Biochemist: A lone cysteine marks one edge of the helical site on this target, a DUF1844 domain-containing protein from the Cyanobacteriota/Melainabacteria group. The binder is a nanobody, and both chains are numbered sequentially.

Target: MRNDSDTNIAVPIAQDRLQGLEQELLAAETKYGLQSGEAGLALMALVEFLQTRPGNEERIKRLNERIDEIYEIYKAACEE

Starting nanobody: QVQLVESGGGLVQPGGSLRLSCAASGFTFSNSFNYWVRQAPGKGPEWLSHMISGGYYIKYTDSVKGRFTISRDNAKNTLYLQMNSLKPDDTAVYYCVAISLLEIGLKYWGQGTQVTVSS

The two are predicted to dock like this:
């Protein structure tokens, strides 16, 4: 069972990880807000996963733009 | 208690290299935005570089771009700044900084490490 699905595990595990990361992002956005620290952590985890795979460059760029917006908010909250 | 401890500063000749380290305890760098700031004598703080997304999204100020490299080792909970092609103008106290993603408005500074670039 586990051994027989070695090739199949590689594909479903990658899809499960991506889907799980996307669901965690949606949950953080819904509960804490689009520009919350929790959304920031979920965005960073998603980018980290996508960076290891080809074909995600445009999505990663847009996710990083969102993270940079959160960075600016959190940086500004620490100034004065 | 949260601590950031910088090390690796010192005296170096122009054109030389140094590697700064910042070891964190009491919090995790991966739960924060991480960056380096320096303060030269008689000047205000100057942001140098920050790291987002575990090293996959990094920004540098123009004065250090191409010469300095920020990196992080999550297993050691340590932030690094590799400084190459050092110039006298790089003489400053260098601080590692973390902005918490867990609590807005919460920022940690290290005590700083002196870098002196002189003939």
């Amino acid at each position: 069972m586990r051994n027989d699905s070695d090739t199949n595990i590689a594909v479903p595990i990658a899809q499960d990880r991506l889907q799980g990361l996307e669901q965690e992002l949606l949950a953080a956005e819904t509960k804490y807000g689009l520009q919350s620290g929790e959304a920031g952590l979920a965005l960073m985890a998603l980018v980290e996963f996508l960076q290891t795979r080809p074909g995600n460059e445009e999505r990663i760029k847009r996710l990083n733009e969102r993270i940079d917006e959160i960075y600016e908010i959190y940086k500004a909250a620490c100034e004065e | 208690q949260v601590q950031l401890v910088e090390s690796g500063g010192g005296l170096v000749q122009p054109g030389g290299s140094l590697r700064l380290s910042c070891a964190a305890s009491g919090f995790t760098f991966s739960n924060s935005f991480n960056y380096w700031v320096r303060q030269a004598p008689g000047k205000g703080p100057e942001w140098l570089s920050h790291m987002i997304s575990g090293g996959y999204y990094i920004k540098y100020t123009d004065s250090v771009k191409g010469r300095f490299t920020i990196s992080r080792d999550n297993a050691k909970n340590t932030l690094y700044l590799q400084m190459n092609s050092l110039k006298p103008d790089d003489t400053a106290v260098y601080y590692c900084v973390a902005i918490s993603l867990l609590e807005i408005g919460l920022k940690y500074w290290g005590q700083g490490t002196q870098v002196t670039v002189s003939s």

Structural biologist: The structures and outcomes here are all computed predictions, plausible but untested. Initially, the binder's Phe33 lies against the target's Ile67, Ile70, Tyr71 and Tyr74. CDR2 reaches Gln51, Asn64 and Asp68, while CDR3 covers Leu41, Met44 and the stretch ending at Cys78. Each round is compared with the best design so far, the reference.

Biochemist: What do S30T, N31G, Y35R and S53G do?

Structural biologist: They rank worse, with no reliable placement of the binder. Glycine at binder position 53 lacks the hydroxyl that bonds to the target's Asn64, one possible cost among four mutations.

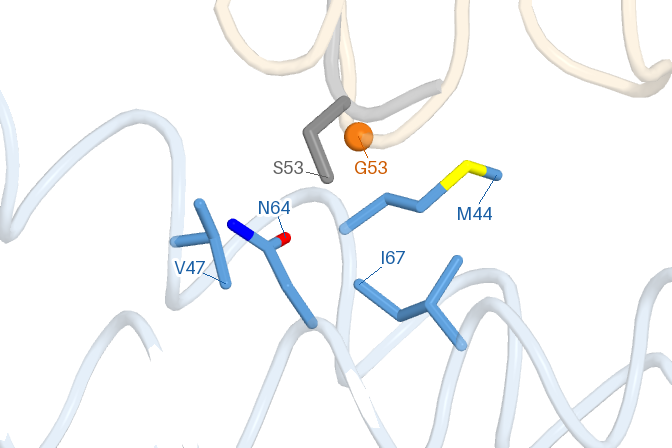
S53G near target Val47 and Asn64, with old side chains gray, new ones orange and target residues blue. The close-ups each come from a single predicted structure, whose polar contacts are dashed; the text goes by what most predictions agree on, which may be fewer bonds.

Biochemist: Next, F33T, Y56L, L101V and L106V?

Structural biologist: A large predicted loss, and the pose is uncertain. Smaller side chains at binder positions 33 and 101 may leave the target's hydrophobic surface poorly covered.

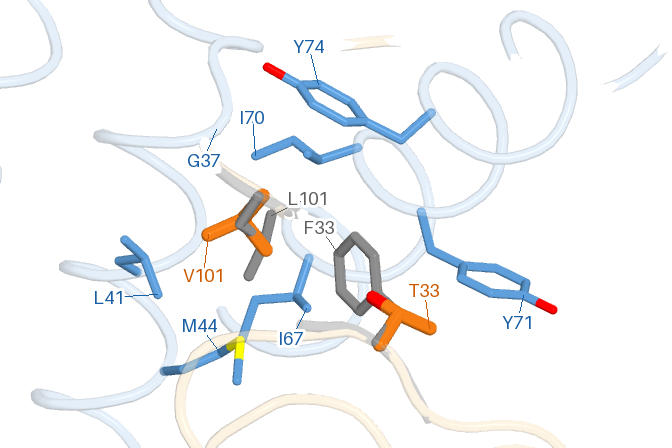
L101V and F33T, laid onto the earlier pose, near target Leu41, Met44, Ile67 and Tyr71.

Biochemist: And S53T, Y56R, L101W and G105N?

Structural biologist: These score far below the reference, without a dependable pose. The binder's Leu101 fits against target Gly37, Leu41 and Met44, where tryptophan may be too bulky.

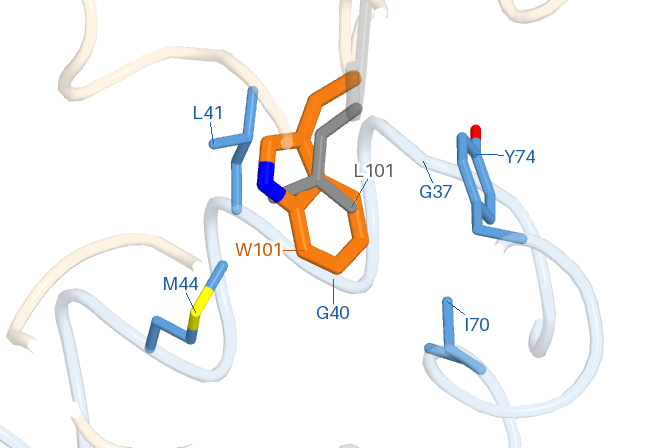
L101W near target Gly37, Leu41 and Met44.

Biochemist: What about I52L with Y57N?

Structural biologist: The pair is predicted to bind better and becomes the reference. Binder Leu52 keeps the contact with target Ile67 and trades Asp68 for Tyr71. Asn57 stays against the target's Asn64 and hydrogen-bonds to Asp68, which the tyrosine only leaned on. Matching nonpolar with nonpolar and amide with carboxylate plausibly helps, though binder Ser53 loses target Val47.

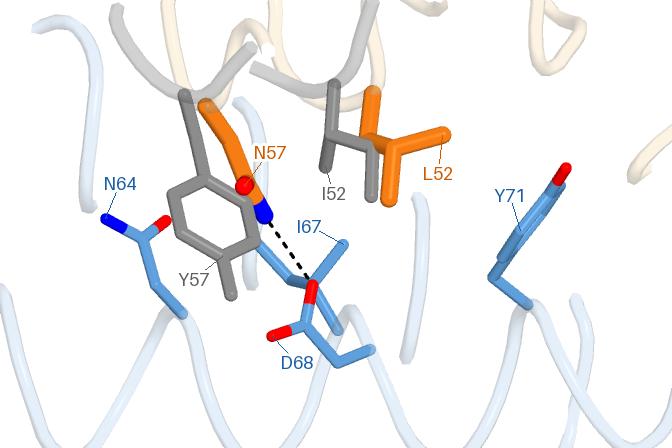
I52L and Y57N with target Asn64, Ile67, Asp68 and Tyr71.

Biochemist: Then G54T and Y56T?

Structural biologist: They are expected to hurt. Binder Thr54 gains target Met44 and Val47, but Thr56 only grazes Gln51 and Asn64, whereas the tyrosine rested on Glu48 and Gln51. The binder's Leu52 also loses Tyr71, and its Lys59 loses a salt bridge to Asp68, suggesting the loop sits less well here.

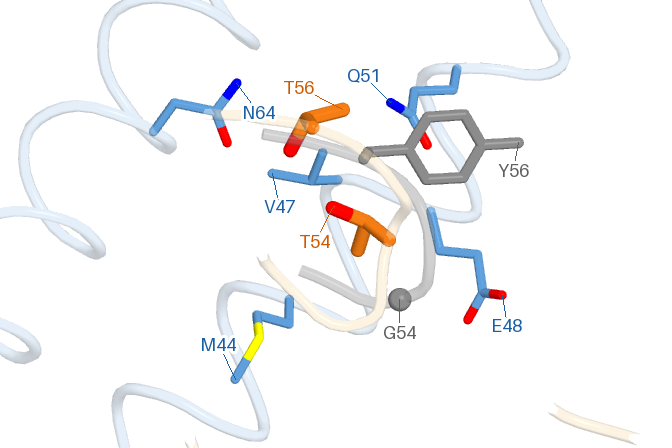
G54T and Y56T with target Met44, Val47, Glu48 and Gln51.

Biochemist: How do N31D, L52N, S53T and N57Q fare?

Structural biologist: They rank far worse, and the binding geometry is unresolved. Polar asparagine at binder position 52 seems a poor partner for target Ile67 and Tyr71, and the longer Gln57 may miss Asp68.

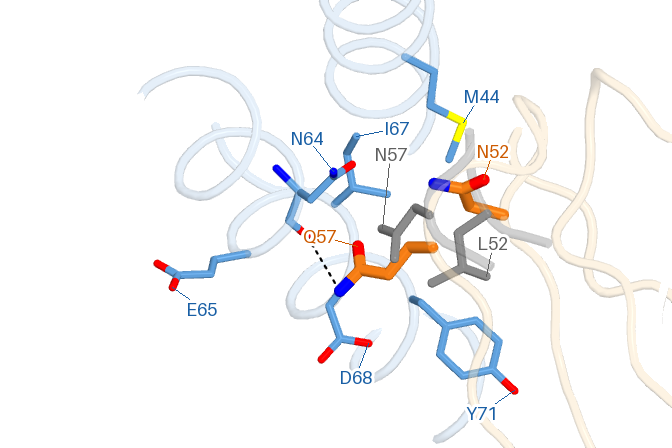
N57Q and L52N near target Asn64, Ile67, Asp68 and Tyr71.

Biochemist: F33Y, S53G, Y56K and I104V?

Structural biologist: The variant is predicted to bind far worse, with no trustworthy pose. Binder Tyr33 would bring a hydroxyl into greasy surroundings, and Val104 offers less surface to target Tyr74 and Ala77. Either could contribute.

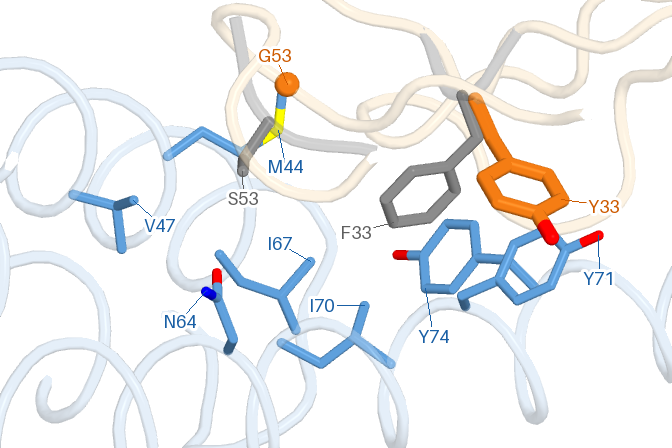
F33Y and S53G, laid onto the earlier pose, near target Asn64, Ile67, Ile70 and Tyr71.

Biochemist: What happens with Y35F, L52R, L101F and G105T?

Structural biologist: Another large predicted loss, with the binder's position in doubt. Its Arg52 would put a charge against target Ile67, and Phe101 enlarges a side chain that may already fill its space.

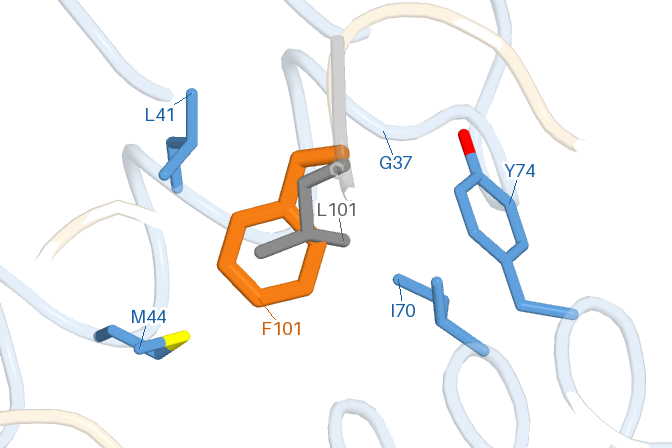
L101F near target Gly37, Leu41 and Met44.

Biochemist: And S30T, N57K, I99F and L106M?

Structural biologist: They score far below the reference and yield no convincing complex. The binder gives up Asn57's hydrogen bond, and a ring may not fit where its Ile99 meets target Tyr74, Lys75 and Cys78.

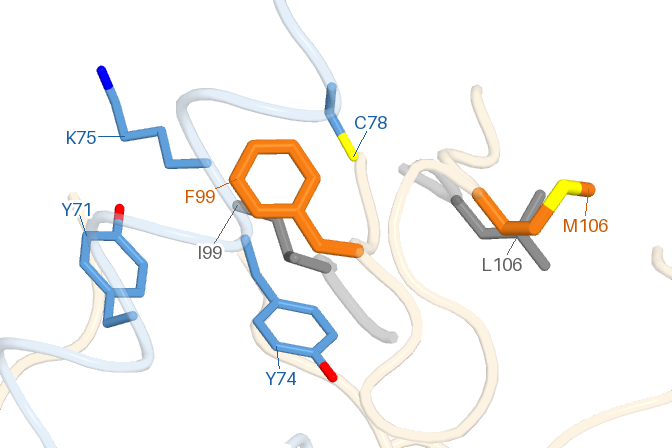
I99F and L106M near target Tyr74, Lys75 and Cys78.

Biochemist: Take S32Y, L52I, N57S and K107Q.

Structural biologist: That set ranks worse. Binder Ser57 still bonds to target Asp68 but no longer rests on Asn64, Tyr56 loses Glu48, and Tyr32 has no stable partner. Yet Ile52 adds target Met44, Gln107 bonds to the Cys78 backbone, and other contacts appear, so the contacts don't readily explain the loss.

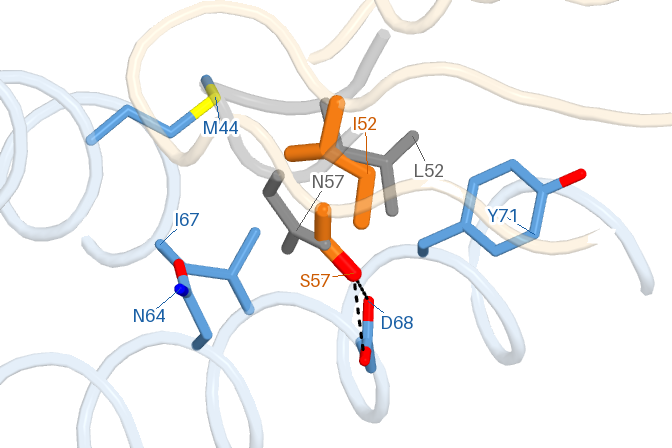
L52I and N57S with target Met44, Asn64, Ile67, Asp68 and Tyr71.

Biochemist: What of S30R, Y56T, L102Y and K107Q?

Structural biologist: A predicted gain, and all four carry forward. Binder Arg30 forms a salt bridge with target Glu48, where serine only brushed Leu41 and Met44. Thr56 gives up Glu48 but hydrogen-bonds to Gln51, as does the backbone of binder Gly54. Tyr102 lies more fully on target Leu41 than leucine did, Gln107 keeps Cys78, and Phe33 adds Met44. Y56T and K107Q each appeared in a losing round too, so neither can claim the credit.

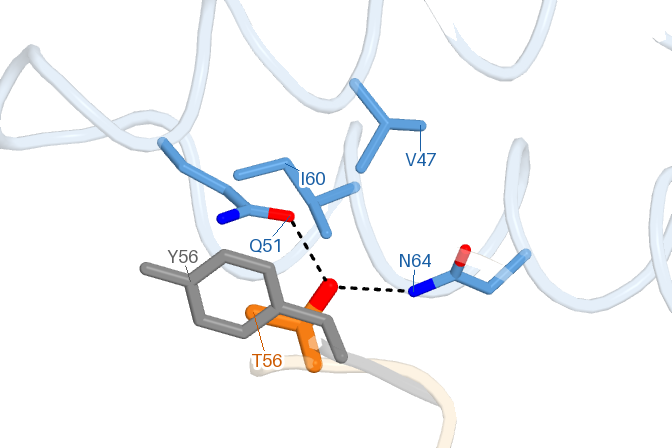
Y56T, with the old binder laid onto the new pose, near target Gln51, Ile60 and Asn64.

Biochemist: Now N31D, Y35K, H50D and L101F?

Structural biologist: These are expected to hurt badly. Binder Phe101 adds target Gly40 and Asp50 gains a hydrogen bond to Tyr71, but Ser53 and Thr56 lose their bonds to target Asn64 and Gln51. Those losses, or the cost of bringing new charges near hydrophobic surface, may outweigh the additions.

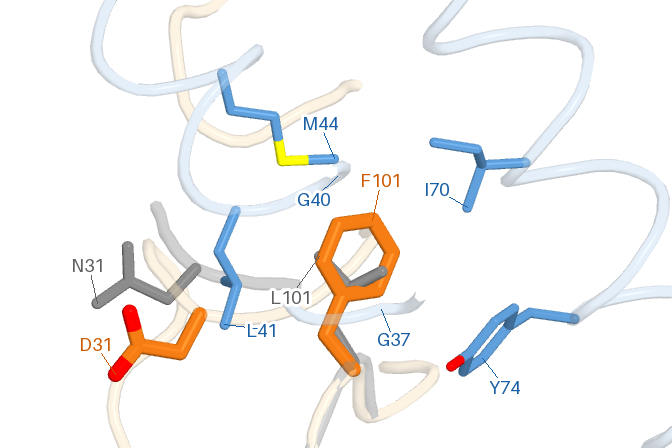
L101F and N31D near target Gly37, Gly40, Leu41 and Met44.

Biochemist: And F29L, S32Y, G54T and G55H?

Structural biologist: This variant scores above the reference and replaces it. Binder Thr54 nestles against target Glu48 and Gln51 and bonds to Gln51, where glycine offered only backbone. Thr56 leaves Gln51 for the target's Ile60. His55 and Tyr32 make only glancing contact, and Leu29 has no steady partner. The same two threonines ranked worse earlier, so their value seems to depend on the surrounding sequence.

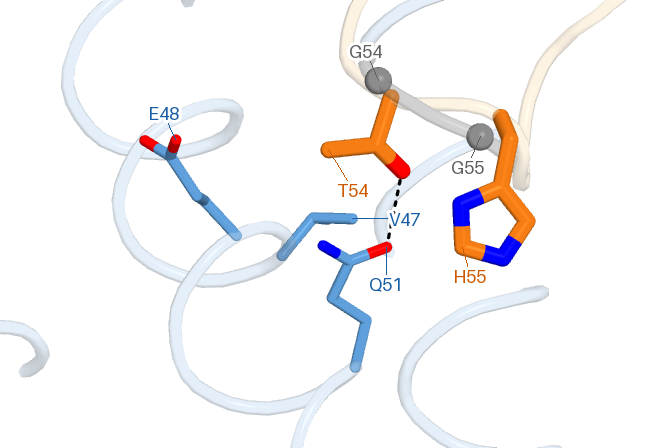
G54T and G55H with target Val47, Glu48 and Gln51.

Biochemist: How about R30W, T54V, H55Q and I99Y?

Structural biologist: They rank far worse, leaving the pose unsettled. Valine matches the shape of binder Thr54 but has no hydroxyl for target Gln51, and Tyr99 may crowd target Tyr74. Binder Arg30 is by now only loosely near Glu48, so replacing it may matter less.

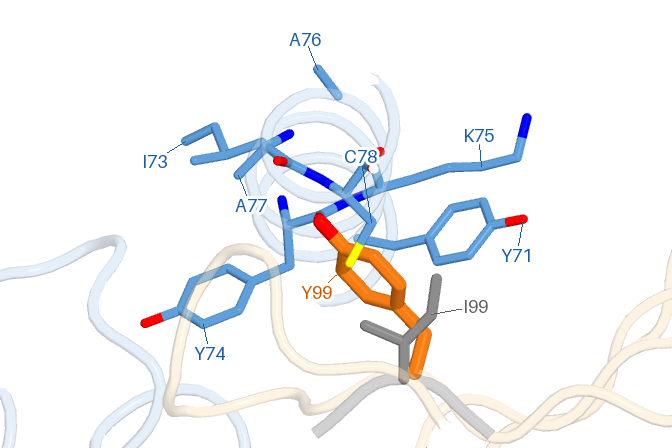
I99Y, laid onto the earlier pose, near target Tyr74, Lys75 and Cys78.

Biochemist: N31I, F33V, S100L and G105W?

Structural biologist: The predicted loss is large, and no credible pose emerges. Valine probably cannot span target Met44, Ile67, Ile70 and Tyr71 as binder Phe33 does, though the added bulk in CDR3 could also interfere.

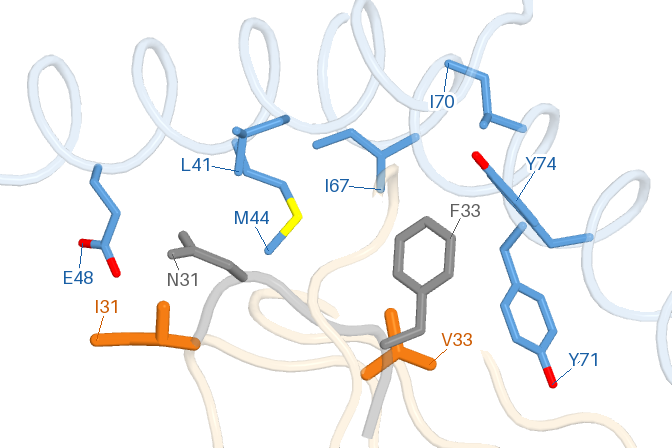
F33V and N31I near target Leu41, Met44, Ile67, Ile70 and Tyr71.

Biochemist: And H55Y, T56E, S100M and Q107L?

Structural biologist: They are predicted to bind far worse, with no firm placement. Binder Thr56 touches target Ile60 and bonds to Asn64 through both backbone and side chain, a niche that may not suit a long, charged glutamate.

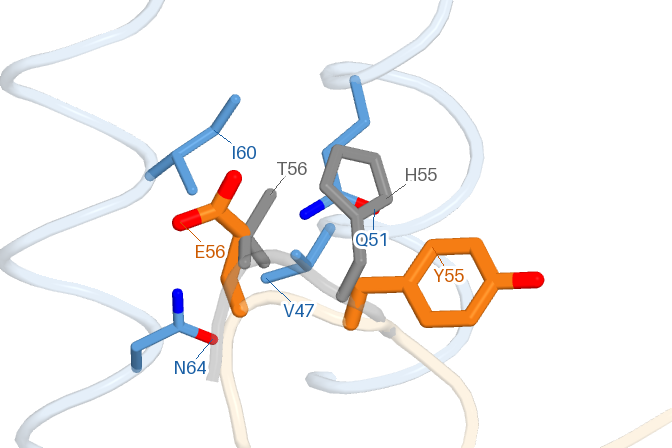
T56E and H55Y near target Gln51, Ile60 and Asn64.

Biochemist: Which design comes out best overall?

Structural biologist: The one carrying F29L, S30R, S32Y, I52L, G54T, G55H, Y56T, Y57N, L102Y and K107Q. It ranks far better than the start, and its predicted interface is confident.

Final nanobody: QVQLVESGGGLVQPGGSLRLSCAASGFTLRNYFNYWVRQAPGKGPEWLSHMLSTHTNIKYTDSVKGRFTISRDNAKNTLYLQMNSLKPDDTAVYYCVAISLYEIGLQYWGQGTQVTVSS

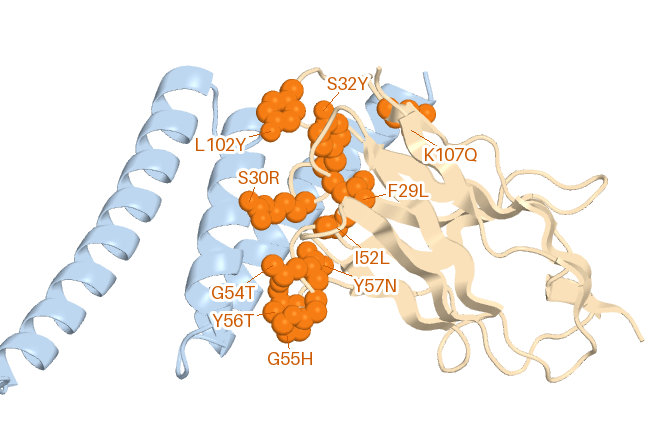
The whole final complex, target pale blue and binder pale orange, with side chains that differ from the start as orange spheres.

Biochemist: So what does this target want from a binder?

Structural biologist: The predictions favor a hydrophobic core with a polar rim. Binder Phe33 and Leu52 cover target Ile67 and Tyr71, with His50 also on Tyr71. Leu101 and Tyr102 cover target Leu41, while Ile99 and Ile104 flank Tyr74. At the rim, short polar side chains suit CDR2: Thr54 for target Gln51, Ser53 and Thr56 for Asn64, and Asn57 for Asn64 and Asp68, which also pairs with binder Lys59.

Because mutations always come in groups, the cautions are inferences. The predictions argue against replacing binder Phe33 or Leu101, putting rings at 99, making 52 polar or charged, and stripping CDR2 of its hydrogen bonds.